# Fitting a minibinder to the loops and strands of an aldolase

How does a small protein grip a surface that is part oily, part charged and built largely from loops? This site on 4-hydroxy-4-methyl-2-oxoglutarate aldolase, from Alphaproteobacteria, mixes nonpolar side chains with glycines, acids and arginines. A binder has to cover the greasy patches without stranding polar groups away from water.

The target sequence: MTDRFATADLNDAHPEKVRRCSLPFIDFGGKNHFCGPIRTIVTMEDTKRAKALFQEPGNGQVIVVDGGGSLNTALLGDIQAAVLRDNGWAGIIIHGAIRDAAEMSGIDIGVKALGSCFIRPRQEGVGAVDVPVAFGHVLFETGQYVYCDPDGILVADAPLI

The starting design, a 94-residue minibinder: MKLEKLEEIGKKHNLEDGFAKEKDGRIEVYFKEPGKPPEFVFVLDLKKLSKEDLEYVQRFLELRAKTYFSDEELAKKYVEAIKELFKEIEKERQ

The predicted pose of the binder on its target:
Amino acid sequence: MTDRFATADLNDAHPEKVRRCSLPFIDFGGKNHFCGPIRTIVTMEDTKRAKALFQEPGNGQVIVVDGGGSLNTALLGDIQAAVLRDNGWAGIIIHGAIRDAAEMSGIDIGVKALGSCFIRPRQEGVGAVDVPVAFGHVLFETGQYVYCDPDGILVADAPLI
Amino acid sequence: MKLEKLEEIGKKHNLEDGFAKEKDGRIEVYFKEPGKPPEFVFVLDLKKLSKEDLEYVQRFLELRAKTYFSDEELAKKYVEAIKELFKEIEKERQ
Repeated sequence: MTDRFATADLNDAHPEKVRRCSLPFIDFGGKNHFCGPIRTIVTMEDTKRAKALFQEPGNGQVIVVDGGGSLNTALLGDIQAAVLRDNGWAGIIIHGAIRDAAEMSGIDIGVKALGSCFIRPRQEGVGAVDVPVAFGHVLFETGQYVYCDPDGILVADAPLI
Repeated sequence: MKLEKLEEIGKKHNLEDGFAKEKDGRIEVYFKEPGKPPEFVFVLDLKKLSKEDLEYVQRFLELRAKTYFSDEELAKKYVEAIKELFKEIEKERQ
């Protein structure tokens, strides 16, 4: 049974267990509430390694992508967002940009990003998966838990619900 | 890597606050614009990073410094400090 949550309620109930990402993200996906265990990836203006991760079974996890905050190219489009949904990922957080924003709003998965850009990234295949990433004054590590809604992003070391 | 080595790298490149520091066996990297608090930008967990991952992370951090700082000379100082940090990491992995 999937419990409904609010980041504000989680923060009020667990102030010592949560860390808040301080960057404002935009919800581009068809879901604006999503949560799960984290998988991380760093990449900058390149998606070949990220696409390989997207092909893995999601198992209700959330991908956290550190794209360096670059808005120069997109790191996710509608086709790959549908791949994430179909593979069972709960959502994705992109410190960077997405493309196909209109189409993405109709895909039943959580997508947070800093903005949009229609330019395609490189496909050279360089990146690092499951390494710690940091943005918004918060560290994200594979195996931690993230809770996302319209008010923001909370990170915890163990499940809160 | 020892704390004093990390501090030496920052000082060599004239960075006002610590560019990198050791915490719990990991290396924390910070970017600082004048008049703002430092931003925690990356953690290097050397046990979890392959050689190929280290090469990518170095390039990622260099590119992020170039886009983060509006002052090109400050960005250049951070890029050079990052290069020296990863050179020292390579020495320690031998």

The binder meets the target mainly through helix 2 and strand 3. Each mutant is made from the best design so far and compared with it. All complexes here are computed models, so the binding outcomes are predictions rather than measurements.

## 1. F60->M

Binder F60, on helix 2, rests against target T43, M44 and G68. Changing it to methionine is predicted to diminish binding, so F60 stays. The mutant has no reliable modelled pose, but a flexible chain may cover this patch less well than a flat ring.

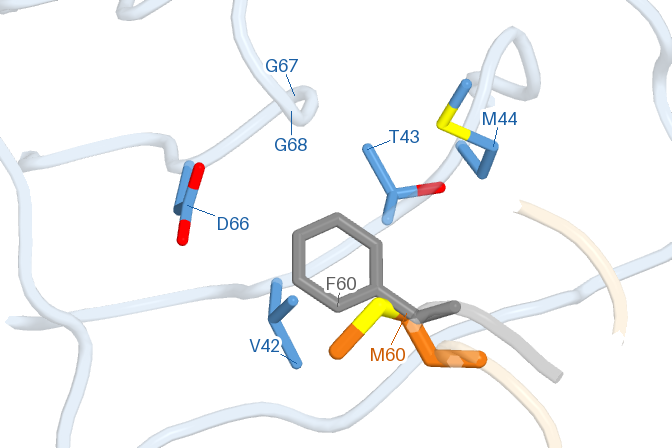
F60->M near target T43, M44 and G68, with the old side chain gray, the new one orange and target residues blue. Here and below, any dashes link polar atoms that lie close in one sampled model; some don't hold up in repeat predictions, and the text doesn't count them.

## 2. T67->R

Farther along the helix, binder T67 only grazes target M44. Arginine here makes a better predicted binder and is carried forward.

R67 lies against target M44 and forms a salt bridge with E45, gains that seem to outweigh the like charge of nearby target R122. Elsewhere, binder Y56 gains a backbone hydrogen bond to target G127 and binder L63 reaches target V126, while binder F60 leaves target G68.

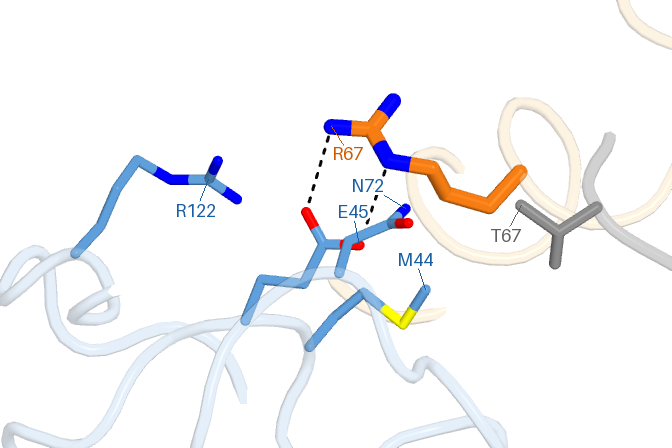
T67->R beside target M44, E45, N72 and R122.

## 3. D53->L

Binder D53, on helix 2, forms a salt bridge with target R49 and touches A128. The leucine mutant is a far poorer predicted binder and is set aside.

Leucine still meets A128 but cannot pair with R49, and binder F42 and Y56 lose contacts too. The cost may come from both placing a greasy group near a charge and unsettling its neighbours.

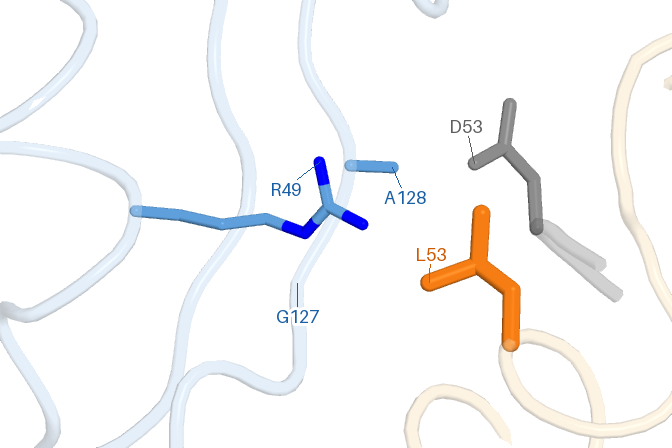
D53->L with target R49, G127 and A128.

## 4. R64->E

This mutation reverses the charge of binder R64, a helix 2 residue that pairs with target D66 and leans on G68. It is predicted to diminish binding sharply, and R64 is retained. No dependable pose emerges, though repulsion between the glutamate and D66 is a plausible cause.

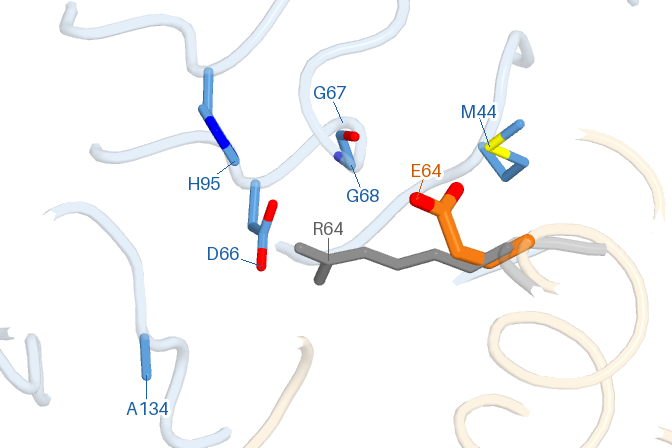
R64->E near target M44, D66, G68 and H95.

## 5. Y56->L

Binder Y56, on helix 2, touches target R49 and loop residues G125, V126 and G127, with a backbone hydrogen bond to G127. Leucine gives a poorer predicted binder and is not kept.

The backbone bond survives, but packing shrinks to G125 alone. A shorter, branched side chain with no polar tip probably suits this stretch of loop less well.

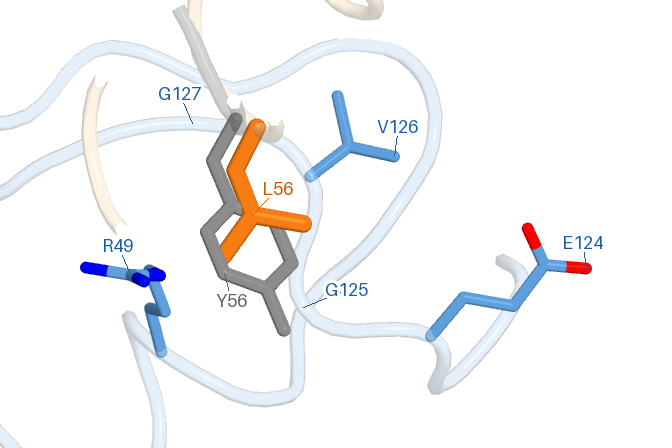
Y56->L alongside target R49 and the loop from E124 to G127.

## 6. V57->N

Next on the helix, binder V57 just brushes target G127 and A128. Asparagine is predicted to diminish binding greatly, so valine remains.

The mutant cannot be placed with confidence, and such light contacts do not explain the loss. Perhaps a polar residue here disturbs the binder's own packing.

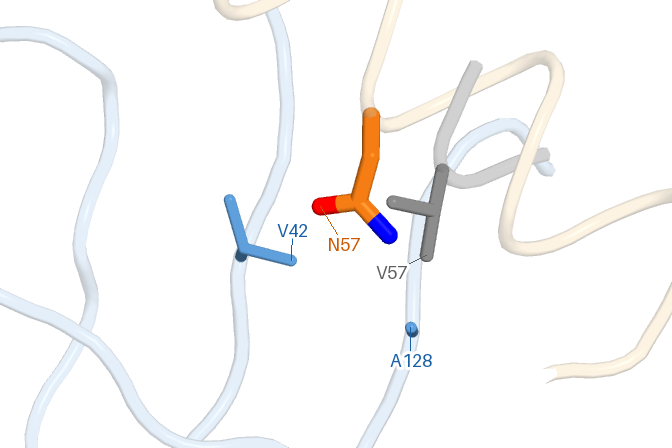
V57->N with target V42 and A128.

## 7. F60->K

In the best design so far, binder F60 covers target V42, T43 and M44. With lysine in its place, the design is a much poorer predicted binder, and the mutation is dropped.

There is no trustworthy pose to inspect. Lysine, like methionine, gives up the ring, but it also brings a charge to a largely nonpolar patch, which could explain the heavier penalty.

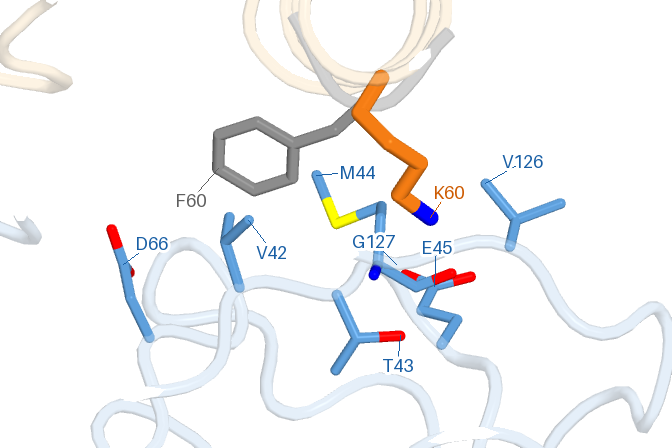
F60->K near target V42, T43, M44 and E45.

## 8. R64->V

Binder R64, still contacting target D66 and G68, now becomes valine. The result is a far poorer predicted binder, which is discarded.

Its placement is uncertain, but charge repulsion cannot be the cause this time. Valine may be too short to reach the target, and its branching near the backbone is generally unfavorable in helices.

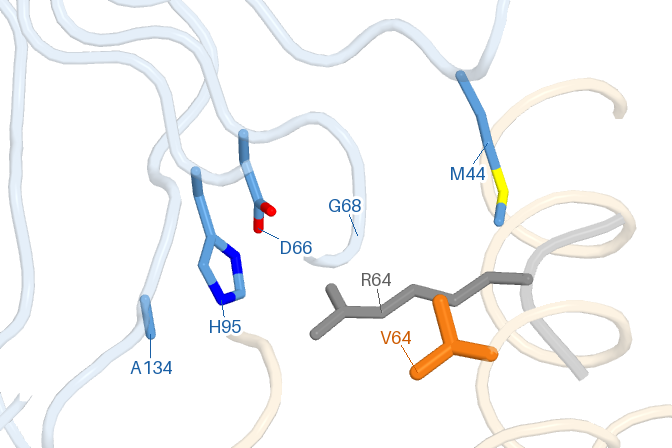
R64->V with target M44, D66, G68 and A134.

## 9. R26->K and R59->M

Binder R26, on strand 2, forms a salt bridge with target E141. Binder R59, on helix 2, forms one with target E124 and also touches V126. Replacing them with lysine and methionine, respectively, is predicted to diminish binding severely, and both arginines stay.

The model settles on no convincing arrangement. Methionine removes a charge and lysine has less reach than arginine, so both bridges may suffer, but their effects cannot be separated.

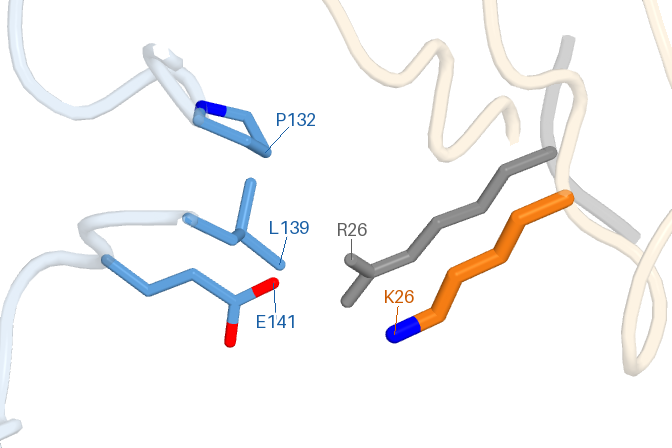
R26->K beside target P132, L139 and E141.

## 10. L49->M and R64->Y

Binder L49, in a loop, touches target V131, while binder R64 meets target D66 and G68. Together, methionine at 49 and tyrosine at 64 are predicted to boost binding, and both are carried forward.

M49 keeps the V131 contact, and Y64 stays on G68 without the salt bridge. Binder Y56 gains target V42, T43 and a hydrogen bond to the M44 backbone. Meanwhile, target R49 loses binder D53 and Y56, and target V131 loses binder F42.

Neither mutation can take sole credit, but position 64 evidently need not be positive. A broad ring may supply the reach that valine lacks.

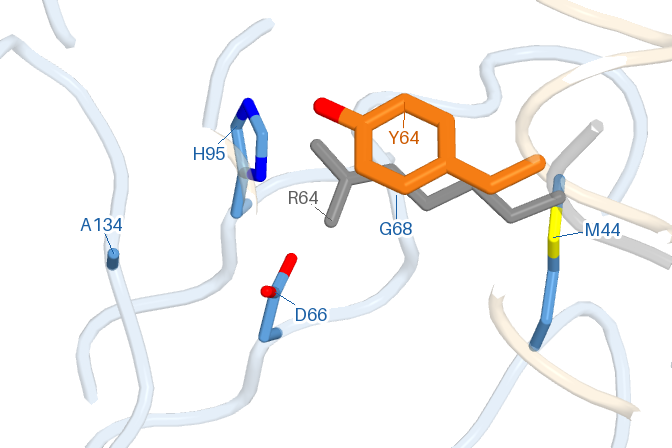
R64->Y near target M44, D66, G68 and H95.

## 11. F40->L and R67->I

Binder F40, on strand 3, sits against target A134 and L139. Binder R67 touches target M44 and pairs with E45. The mutant with leucine and isoleucine at these positions is a better predicted binder and becomes the best design so far.

L40 retains only A134, while I67 meets target M44 and S70. Binder F42 regains target V131, and binder F60 picks up target T43 and G67. Closer packing overall may offset the lost salt bridge, though either mutation could be responsible.

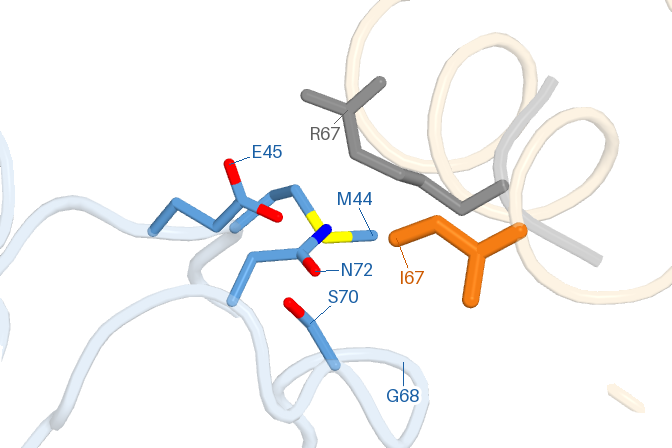
R67->I with target M44, E45, G68 and S70.

## 12. V43->W

Binder V43, on strand 3, nestles against target P132 and L139. Tryptophan is predicted to diminish binding steeply, so valine is kept. No reliable complex is obtained, possibly because the bulky double ring cannot fit where valine does.

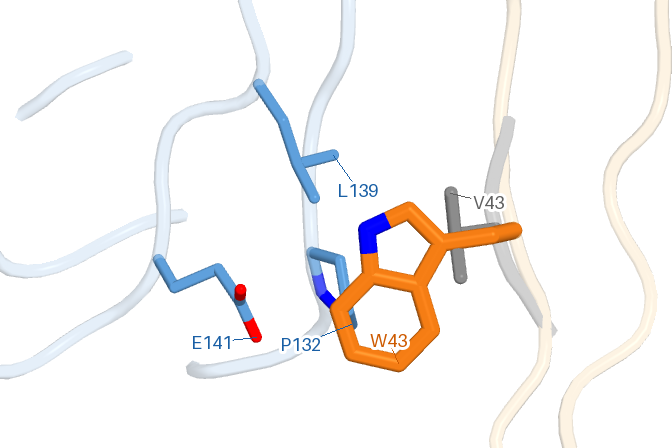
V43->W, laid onto the earlier design's pose, with target P132, L139 and E141.

## 13. R26->T

Binder R26, the partner of target E141, now changes alone. Threonine yields a poorer predicted binder and is left behind. T26 makes no lasting contact with the target, which suggests that arginine's length and charge are useful here.

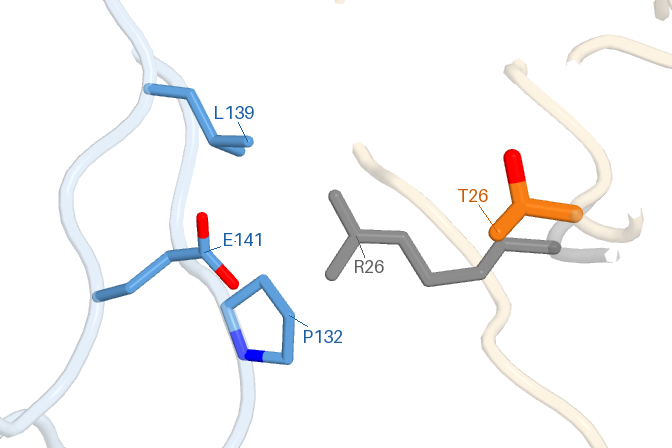
R26->T near target P132, L139 and E141.

## 14. I67->T

Binder I67, which touches target M44 and S70, returns to the starting threonine. Predicted binding is essentially unchanged, and I67 stays.

T67 keeps M44 but not S70, and binder F60 loses target G67. Those lost contacts appear to matter little in this background.

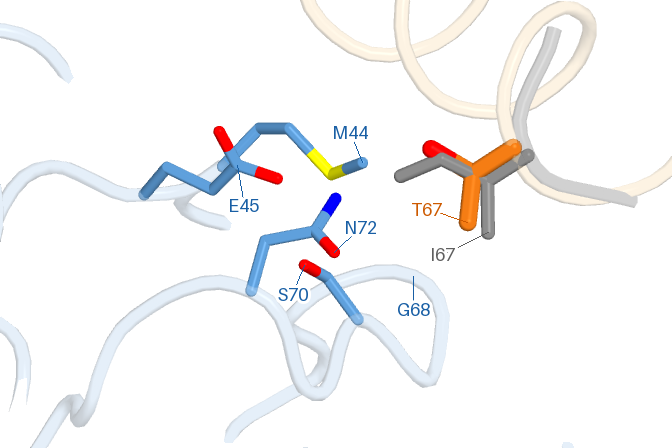
I67->T beside target M44, E45, S70 and N72.

## 15. Y56->Q

Binder Y56 now lies against target V42, T43, V126 and G127 and hydrogen-bonds to the M44 backbone. Glutamine is predicted to boost binding and is adopted.

Q56 touches target R49, G125, V126 and G127, and the backbone bond to G127 returns. Binder E52 gains a salt bridge with target R49, and binder R59 and L63 settle onto target V126, although binder F60 loses target D66, G67 and G68. Unlike leucine, glutamine offers a slender chain with a polar tip, which may suit the loop's exposed backbone.

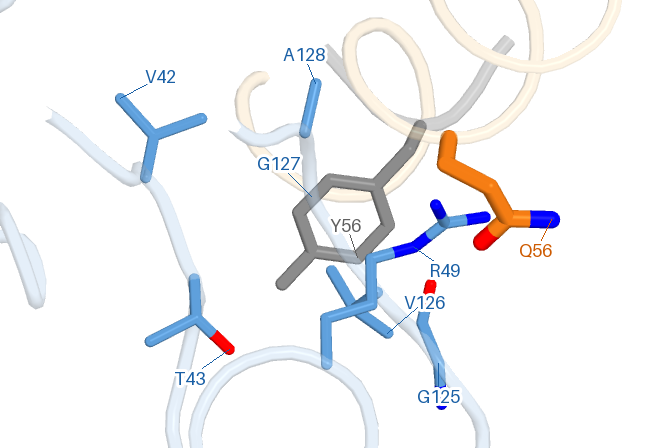
Y56->Q with target V42, T43, R49 and the loop from G125 to A128.

## What this target wants

The Y56->Q mutant is the best design overall, a far better predicted binder than the start, with a confidently modelled interface. Relative to the start, it carries F40->L, L49->M, Y56->Q, R64->Y and T67->I.

Its sequence: MKLEKLEEIGKKHNLEDGFAKEKDGRIEVYFKEPGKPPELVFVLDLKKMSKEDLEQVQRFLELYAKIYFSDEELAKKYVEAIKELFKEIEKERQ

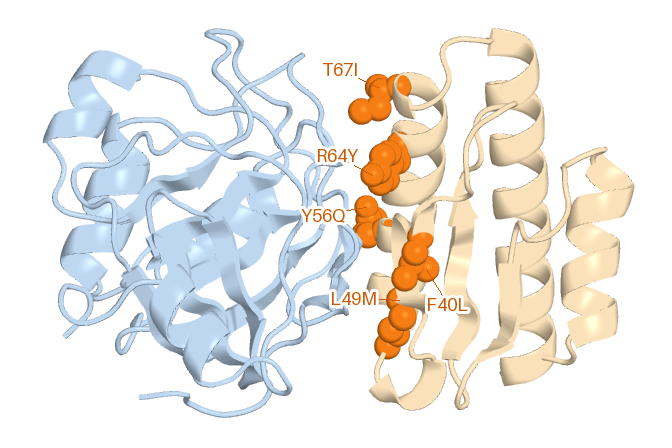
The final complex, with the target pale blue, the binder pale orange and side chains that differ from the start as orange spheres.

The predictions favor a helix that surrounds target M44 with binder F60, L63, Y64 and I67. Position 60 does best with its aromatic ring, and 64 with a long or broad side chain, while 67 accepts isoleucine or threonine. Facing the target loop around V126, binder position 56 favors glutamine over tyrosine, and tyrosine over leucine.

On strand 3, nonpolar binder L40, F42 and a compact V43 cover target V42, V131, P132, A134 and L139. Complementary charges complete the modelled interface, with binder R26, E52 and R59 pairing with target E141, R49 and E124, respectively.

The predictions also favor keeping binder D53 and V57, despite their modest final contacts. They argue against lysine or methionine at 60, an acid or a short branched residue at 64, great bulk at 43 and a short neutral side chain at 26.